# Side-chain swaps in an antibody Fv against a divalent cation tolerance protein

The target is a divalent cation tolerance protein from Streptomycetaceae. The site covers parts of two helices and nearby loops, and is rich in charged residues.

Target sequence: MSDEARILTVLTTTDDEAKARELAAGAIRQRVAACAQISAPVTSVYRWEGEVQSDPEWQVLFKTGEARYDDLEAYIRQAHDYDVPEIIATRVVRGGADYLAWVVEETSAPGT

Starting Fv: VH: EVQLVESGGGLVQPGGSLRLSCAASGFTFSDYAMHWVRQAPGKGLEWVAATSEEFDLTTYADSVKGRFTISADTSKNTAYLQMNSLRAEDTAVYYCARSYLFSLPNFDYWGQGTLVTVSS VL: DIQMTQSPSSLSASVGDRVTITCRASQSVRKAVAWYQQKPGKAPKLLIYSSTTLQSGVPSRFSGSRSGTDFTLTISSLQPEDFATYYCQQYRSGTTFGQGTKVEIK

The predicted pose of the binder on its target:
């Protein structure tokens, strides 16, 4: 029976496009994610210190193996300047087999 | 081991030019942003300029904009600082340093510095 | 520009003392603060980043803390090799350093 690893999509946000690009690239280089997609700017609406805010942000959506989630989260926290960064994982319940296998391969330990 | 070695410092008259080099080894050069940070004799640290070859980005301190140009040559693992129109206040030890992030730079490795003296 | 106001400018301490150095940011820098140690004639060495995270290879007697825009470097028990100048750095928006704190032997 194949031991198929589960895949997660992991979403974070940042307030600057250059920060988003660097956050994404660093995760790929460390193999804690297989790829990352950076959005066009979104408008984030939220309450902070009693006031409703409306600010531009860039979303970064990672794809990674569930086994790498803790490492990816730790990387995001270290590379992010927000006090409480958005880090939300969603389980991939179905996907193209070749793509999901590629995600597992790219997030496996180097040299194995 | 990570190494950064600066060179090209020296004595120059006001209005003159110098080019500093930072030879890097022991890491994948293009994965890091390269920076110049200077320290006037007996004074604190002042960030000068940064470049990211990966993202084709540069930034400069206001005090050097228009006079200094940072660049990098990944085939030589070397960053450069071209300094033109030098002034007495540019006298400092110039360090090169690296950061993992260009936009949120803390500096985990530094060179030992090269002295630039601008005086008549 | 975000100013980092570091205090004190110097202090005298004995081996074994608890030493505390502070920096105040002129506006929010979130957690994007680093601390450096510099010995005479040498390059700075990174001690702490993200306000509280200890750099690999740095002794655990060093620690960082934050309260709003106030940042603190603490040396819990000063050692002979800790006599140096210490700098804070903000790196949220551009980057600027504090003026430095010289820690001298009493």
């Amino acid at each position: 029976m194949s031991d198929e690893a589960r895949i997660l999509t992991v979403l974070t946000t940042t307030d600057d496009e250059a920060k988003a690009r660097e956050l994404a690239a660093g995760a790929i280089r460390q193999r804690v994610a297989a790829c990352a997609q950076i959005s066009a700017p979104v408008t984030s609406v939220y309450r902070w210190e009693g006031e409703v805010q409306s600010d531009p942000e860039w979303q970064v959506l990672f794809k990674t193996g569930e086994a790498r989630y803790d490492d990816l989260e730790a990387y995001i926290r270290q590379a992010h300047d927000y006090d409480v960064p958005e880090i939300i994982a969603t389980r991939v319940v179905r996907g193209g087999a070749d793509y999901l296998a590629w995600v597992v391969e790219e997030t496996s330990a180097p040299g194995t | 081991e990570v190494q950064l070695v600066e060179s090209g410092g020296g004595l120059v008259q006001p209005g003159g030019s110098l080019r500093l080099s930072c030879a890097a080894s022991g890491f994948t050069f293009s994965d890091y942003a390269m920076h110049w940070v200077r320290q006037a004799p007996g004074k604190g640290l002042e960030w000068v300029a940064a470049t990211s070859e990966e993202f084709d980005l540069t930034t400069y301190a206001d005090s050097v904009k228009g006079r200094f140009t940072i660049s990098a040559d990944t085939s030589k693992n070397t960053a450069y600082l071209q300094m033109n129109s030098l002034r007495a206040e540019d006298t400092a030890v110039y360090y090169c340093a690296r950061s993992y992030l260009f936009s949120l730079p803390n500096f985990d490795y530094w060179g030992q510095g090269t002295l630039v003296t601008v005086s008549s | 520009d975000i100013q980092m106001t570091q205090s004190p400018s110097s202090l005298s301490a004995s081996v074994g003392d608890r030493v505390t150095i502070t920096c105040r940011a002129s506006q929010s820098v979130r957690k994007a603060v680093a601390w450096y140690q510099q010995k005479p004639g040498k390059a700075p060495k990174l001690l702490i980043y993200s306000s509280t995270t200890l750099q690999s290879g740095v002794p655990s007697r060093f620690s960082g803390s934050r309260s709003g825009t106030d940042f603190t470097l603490t040396i819990s028990s000063l050692q002979p090799e800790d006599f140096a100048t210490y700098y804070c750095q903000q790196y949220r928006s551009g980057t600027t350093f504090g003026q430095g704190t010289k820690v001298e032997i009493k």

All structures and binding effects here are computed, and none has been tested at the bench. Numbering is sequential along each chain. Binder residues are tagged VH or VL, and untagged residues belong to the target. Each round is compared with the parent sequence, meaning the best design so far.

## Round 1: VH Y100->E

VH Y100, in CDR-H3, packs against G26, R29 and Y75 and hydrogen-bonds to R29 and the G26 backbone. The glutamate variant is predicted to bind far less tightly, and no reliable pose emerges. Even with R29 nearby, an acid apparently cannot replace the ring's broad surface.

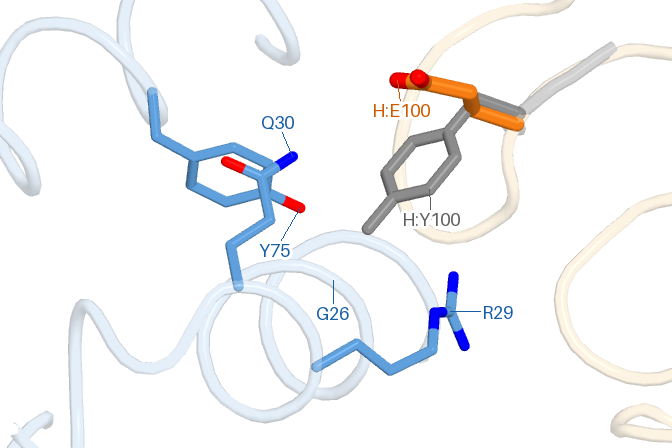
VH Y100->E laid onto the parent pose near G26, R29 and Y75, with the old side chain gray, the new one orange and target residues blue. Dashes in these pictures mark polar contacts in a single prediction; some don't hold up in repeat predictions, and the text doesn't count them.

## Round 2: VL T53->Y

VL T53, in CDR-L2, has no consistent target contact. After the swap, the modeled interface is plausibly more stable. Tyrosine rests against Q78, probably bridging a gap too wide for threonine. This becomes the parent sequence.

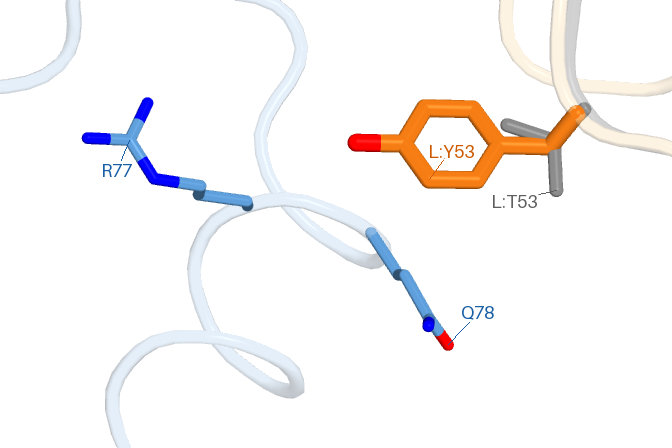
VL T53->Y beside R77 and Q78.

## Round 3: VH E54->N

VH E54, in CDR-H2, forms a salt bridge with R29. With asparagine here, the target is expected to find the Fv a far looser partner. The model cannot place the complex with confidence, which suggests that the acid's charge or reach matters.

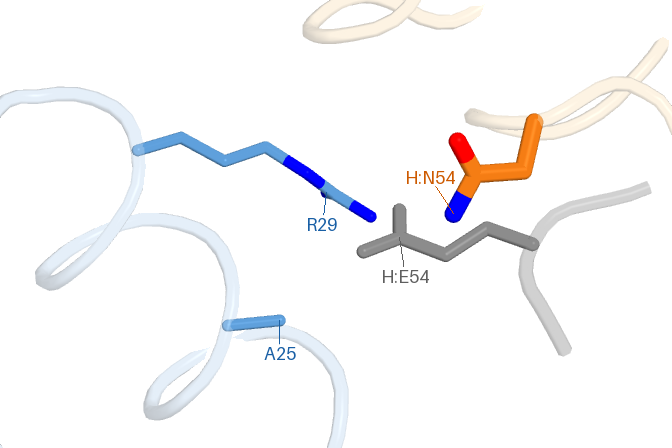
VH E54->N with A25 and R29.

## Round 4: VH F55->L

VH F55, also in CDR-H2, lies against R21, E22 and A25. I read the prediction for leucine as a non-event for binding, so the parent stays. Leucine keeps the R21 and E22 contacts but loses A25, and VH E54 now sits near the like-charged E22. A smaller hydrophobe seems sufficient.

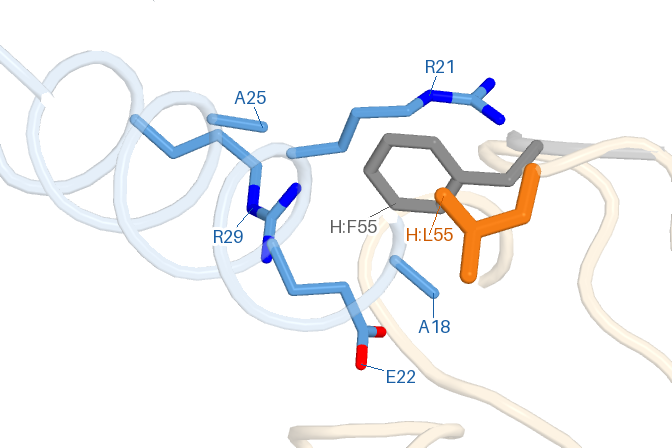
VH F55->L facing R21, E22 and A25.

## Round 5: VH Y100->K

In the current parent, VH Y100 packs against G26 and R29, with hydrogen bonds to R29, Q30 and the G26 backbone. The lysine variant's predicted hold is far looser, with no trustworthy pose. Since both charges fare badly, losing the ring is the likely common cause.

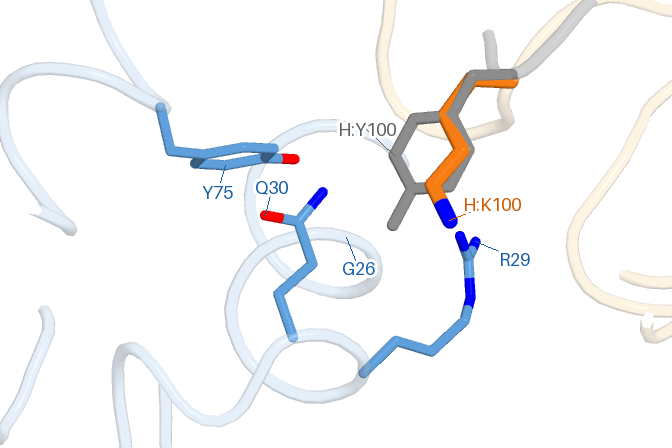
VH Y100->K laid onto the parent pose near G26, R29 and Q30.

## Round 6: VH L101->H

VH L101, in CDR-H3, touches E22 and A79. The modeled complex suggests that histidine tightens binding. It packs against E22 and Y75 and hydrogen-bonds to Y75 and the E22 backbone, although VL K31 loses its bond to the Y82 backbone. The polar ring probably helps by tying into both helices, and it is carried forward.

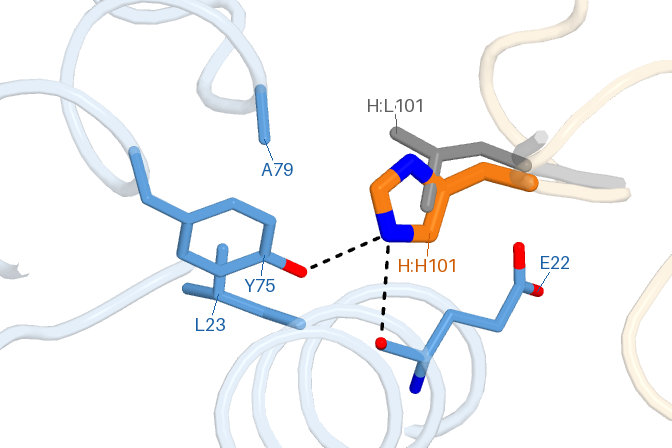
VH L101->H among E22, L23, Y75 and A79.

## Round 7: VL A32->V

VL A32, in CDR-L1, only grazes D81. The valine variant is predicted to bind more tightly than the parent. Its extra methyl groups pack against D81, likely filling a small gap. Valine stays in.

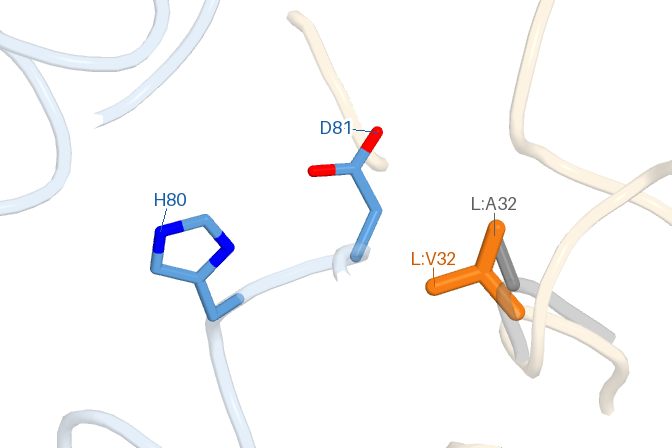
VL A32->V beside H80 and D81.

## Round 8: VH S103->Y

VH S103, in CDR-H3, hydrogen-bonds to E22 through both backbone and side chain. With tyrosine, the computed interface is much less stable. The ring meets A18 and E22, but only the backbone bond survives. Elsewhere, VH D31 loses its R29 salt bridge while VL S50 gains a bond to the Q78 backbone. The small hydroxyl's grip on E22 seems worth more than added surface.

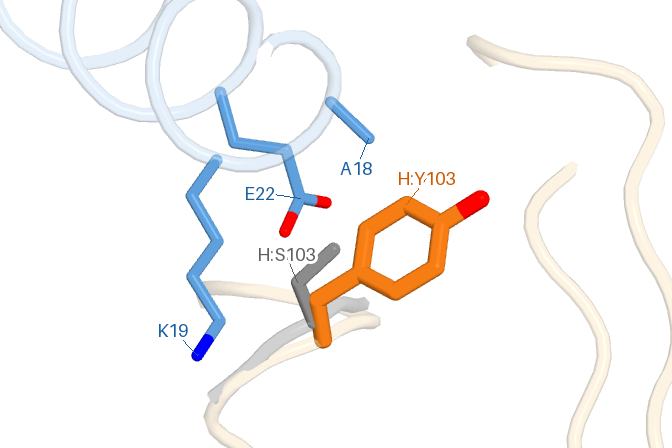
VH S103->Y near A18, K19 and E22.

## Round 9: VH Y100->F

VH Y100 now contacts G26, R29 and Q30, hydrogen-bonding to R29 and the G26 backbone. With phenylalanine, the target should find an essentially unchanged partner, according to the model. The packing persists without the hydrogen bonds, pointing to the ring as the important part. The parent keeps tyrosine.

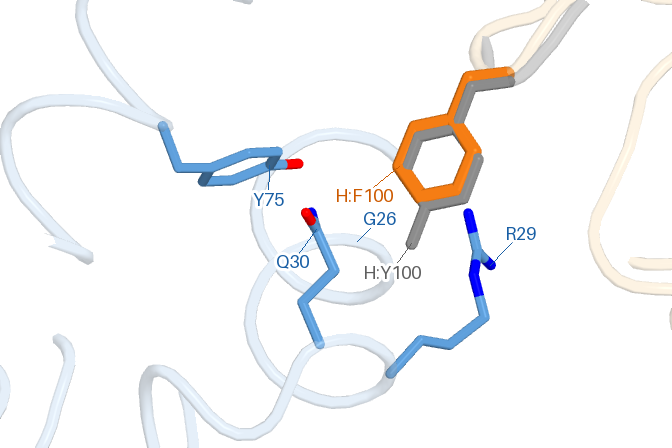
VH Y100->F with G26, R29, Q30 and Y75.

## Round 10: VH D31->W

VH D31, in CDR-H1, engages R29 through a salt bridge, a backbone hydrogen bond and packing. The way I see it, tryptophan is a predicted draw, and the parent stands. The salt bridge goes while the other contacts remain. Perhaps an indole against arginine makes up for the lost charge.

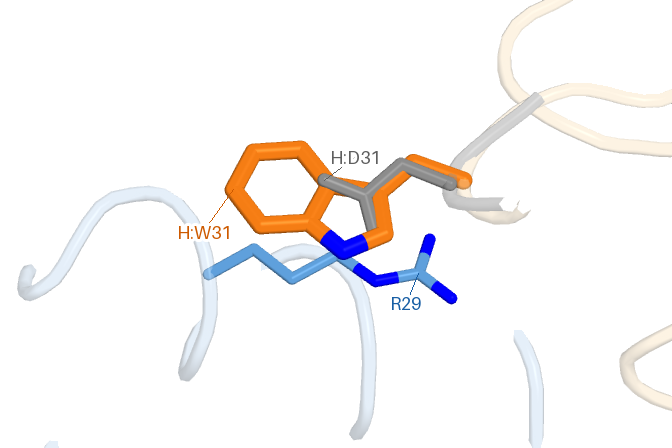
VH D31->W beside R29.

## Round 11: VH L104->Y

VH L104, in CDR-H3, nestles against K19 and D81. Judged against the parent, the tyrosine variant's modeled hold is much looser. It keeps K19, packs against A79 and bonds to its backbone, and VL S50 bonds to the Q78 backbone. The D81 contact disappears, however, so the ring may fit this space poorly.

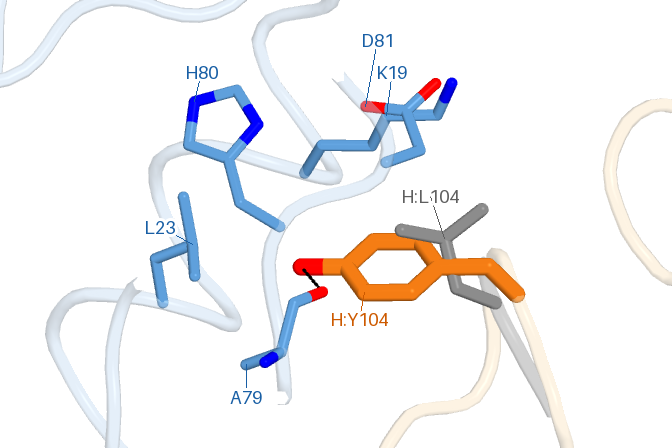
VH L104->Y among K19, A79, H80 and D81.

## Round 12: VH D31->W, VH F55->L and VL Y49->I

Going in, VH D31 pairs with R29, VH F55 touches R21 and E22, and the framework residue VL Y49 lies against Q78. The model suggests that the three swaps together tighten binding, making this the new parent sequence.

VH W31 packs against R29, VH L55 keeps both contacts, and VL I49 only brushes Q78. VH E54 gains a backbone hydrogen bond to R21 while nearing E22, VH H101 reaches L23, and VH Y100 lets go of R29. A subtle reseating may explain the gain. Both VH swaps were neutral alone, but VL Y49->I is never tried separately, so no single swap earns the credit.

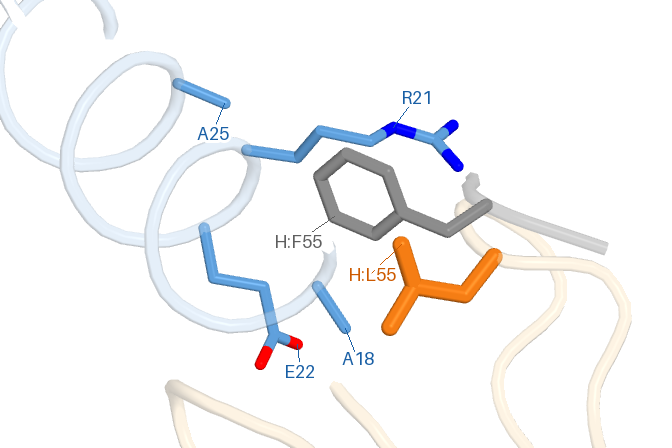
VH F55->L with A18, R21, E22 and A25.

## Round 13: VH F102->K

VH F102, in CDR-H3, contacts the target through a backbone hydrogen bond to E22. The lysine variant is predicted to bind far less tightly and has no dependable pose. Lysine could make the same backbone bond, so the contacts don't explain this. The ring may support the loop's shape.

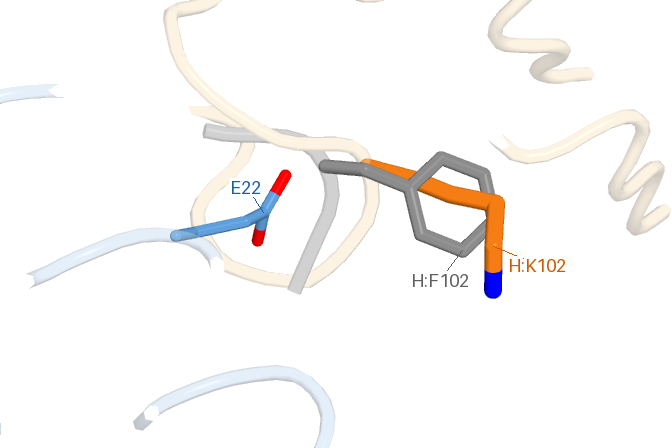
VH F102->K laid onto the parent pose beside E22.

## Round 14: VH F102->P

This swap replaces the same phenylalanine, whose backbone bonds to E22. The predicted interface is far less stable, again without a convincing pose. Proline has no backbone NH to donate and, like lysine, removes a ring the loop may need.

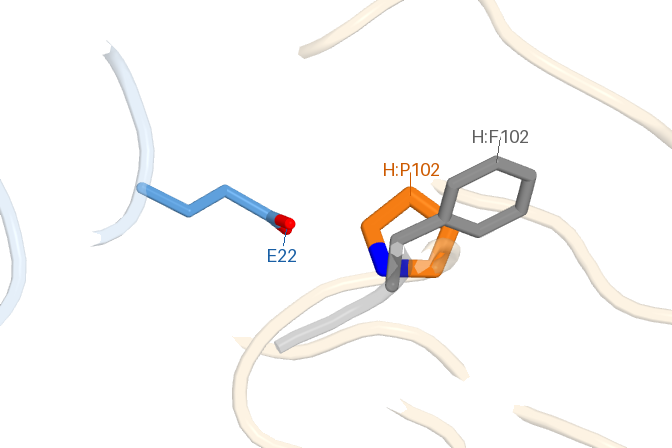
VH F102->P laid onto the parent pose beside E22.

## Round 15: VH S103->T

VH S103 still holds E22 by backbone and side chain. With threonine, the target is expected to find about as tight a partner as before. Both bonds persist, threonine touches A18 and K19, and VH L55 reaches A18. Keeping a short hydroxyl probably suffices. Serine remains in the parent.

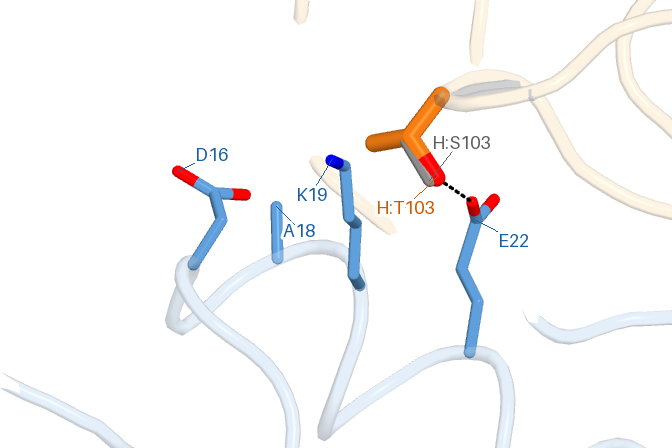
VH S103->T near A18, K19 and E22.

## Round 16: VH S103->N

Here asparagine replaces that E22-bonded serine. I read the prediction as a large loss for binding. Asparagine still makes both bonds and packs against E22, but the pose shifts, and VH E54 and VH L55 lose R21. The larger amide seems to reach E22 only by displacing the Fv.

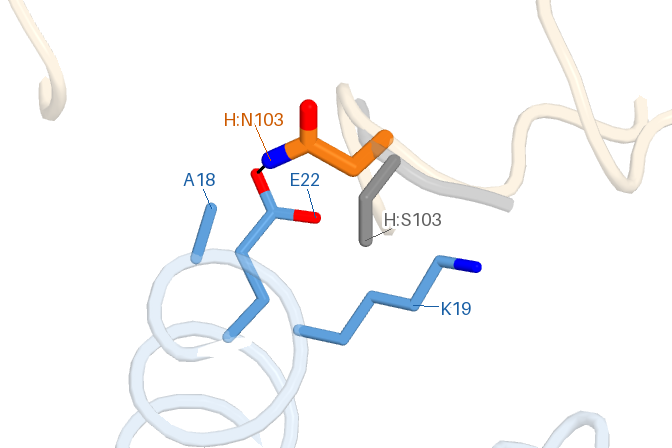
VH S103->N with A18, K19 and E22.

## Round 17: VL R30->G

VL R30, in CDR-L1, forms salt bridges with D15 and D81 and packs against D81 and Y82, despite the like-charged K19 nearby. The glycine variant's computed hold is far looser. Glycine just skims D81 and D83, the Fv moves, and VH E54 and VH H101 lose hydrogen bonds to R21 and E22, respectively. The arginine likely anchors the whole pose.

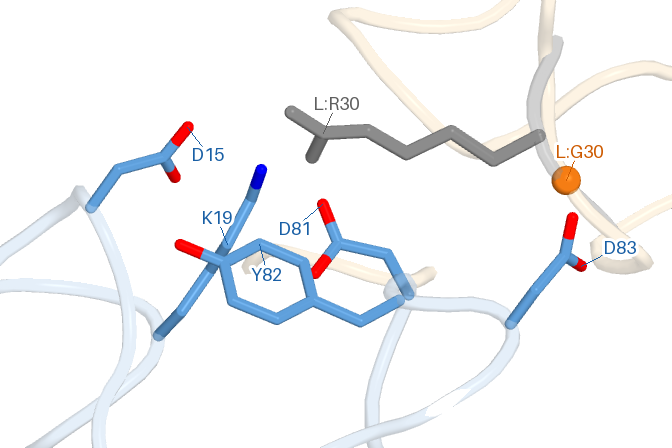
VL R30->G among D15, K19, D81 and Y82.

## Round 18: VH L104->K

VH L104 sits against K19 and D81. The modeled complex suggests that lysine greatly loosens binding. It keeps both contacts and adds salt bridges to D16 and D81. Elsewhere, VH W31 and VH H101 gain hydrogen bonds, while VH Y100 loses Q30 and VL S50 loses Q78. The contacts don't readily explain so large a drop. As with tyrosine, a longer, more polar side chain may suit this spot less than leucine.

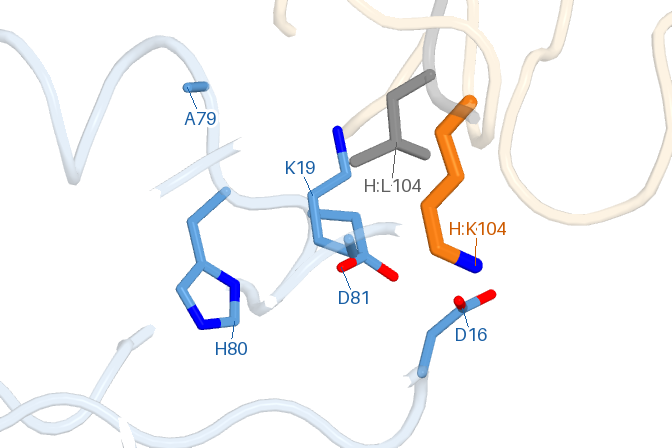
VH L104->K near D16, K19 and D81.

## The resulting design

The best design comes from round 12 and is predicted to bind far better than the start, with a confidently modeled interface. It carries VH D31->W, VH F55->L, VH L101->H, VL A32->V, VL Y49->I and VL T53->Y.

Final Fv: VH: EVQLVESGGGLVQPGGSLRLSCAASGFTFSWYAMHWVRQAPGKGLEWVAATSEELDLTTYADSVKGRFTISADTSKNTAYLQMNSLRAEDTAVYYCARSYHFSLPNFDYWGQGTLVTVSS VL: DIQMTQSPSSLSASVGDRVTITCRASQSVRKVVAWYQQKPGKAPKLLIISSTYLQSGVPSRFSGSRSGTDFTLTISSLQPEDFATYYCQQYRSGTTFGQGTKVEIK

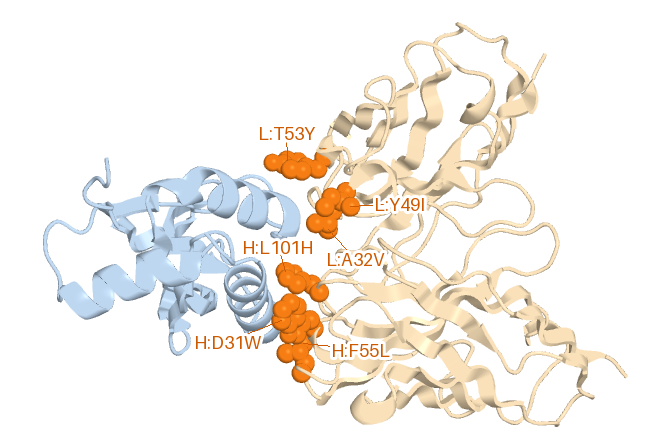
The whole final complex, with the target pale blue, the binder pale orange and side chains that differ from the start as orange spheres.

## What this target wants

The predictions favor a closely fitted CDR-H3. That means an aromatic ring at VH 100 over G26, histidine at VH 101 between E22 and Y75, phenylalanine at VH 102, serine or threonine at VH 103 bonding to E22, and leucine at VH 104 against K19 and D81.

On the flanks, they favor VH E54 pairing with R29 and VL R30 pairing with D15 and D81. Added packing helps where contact is scant, as with VL V32 on D81 and VL Y53 on Q78. VH 31 and VH 55 are more forgiving.

The models argue against removing either charged anchor, putting charges at VH 100, 102 or 104, placing proline at VH 102, or enlarging VH 103 beyond threonine and VH 104 beyond leucine. In that loop, extra contacts alone are no sign of better predicted binding.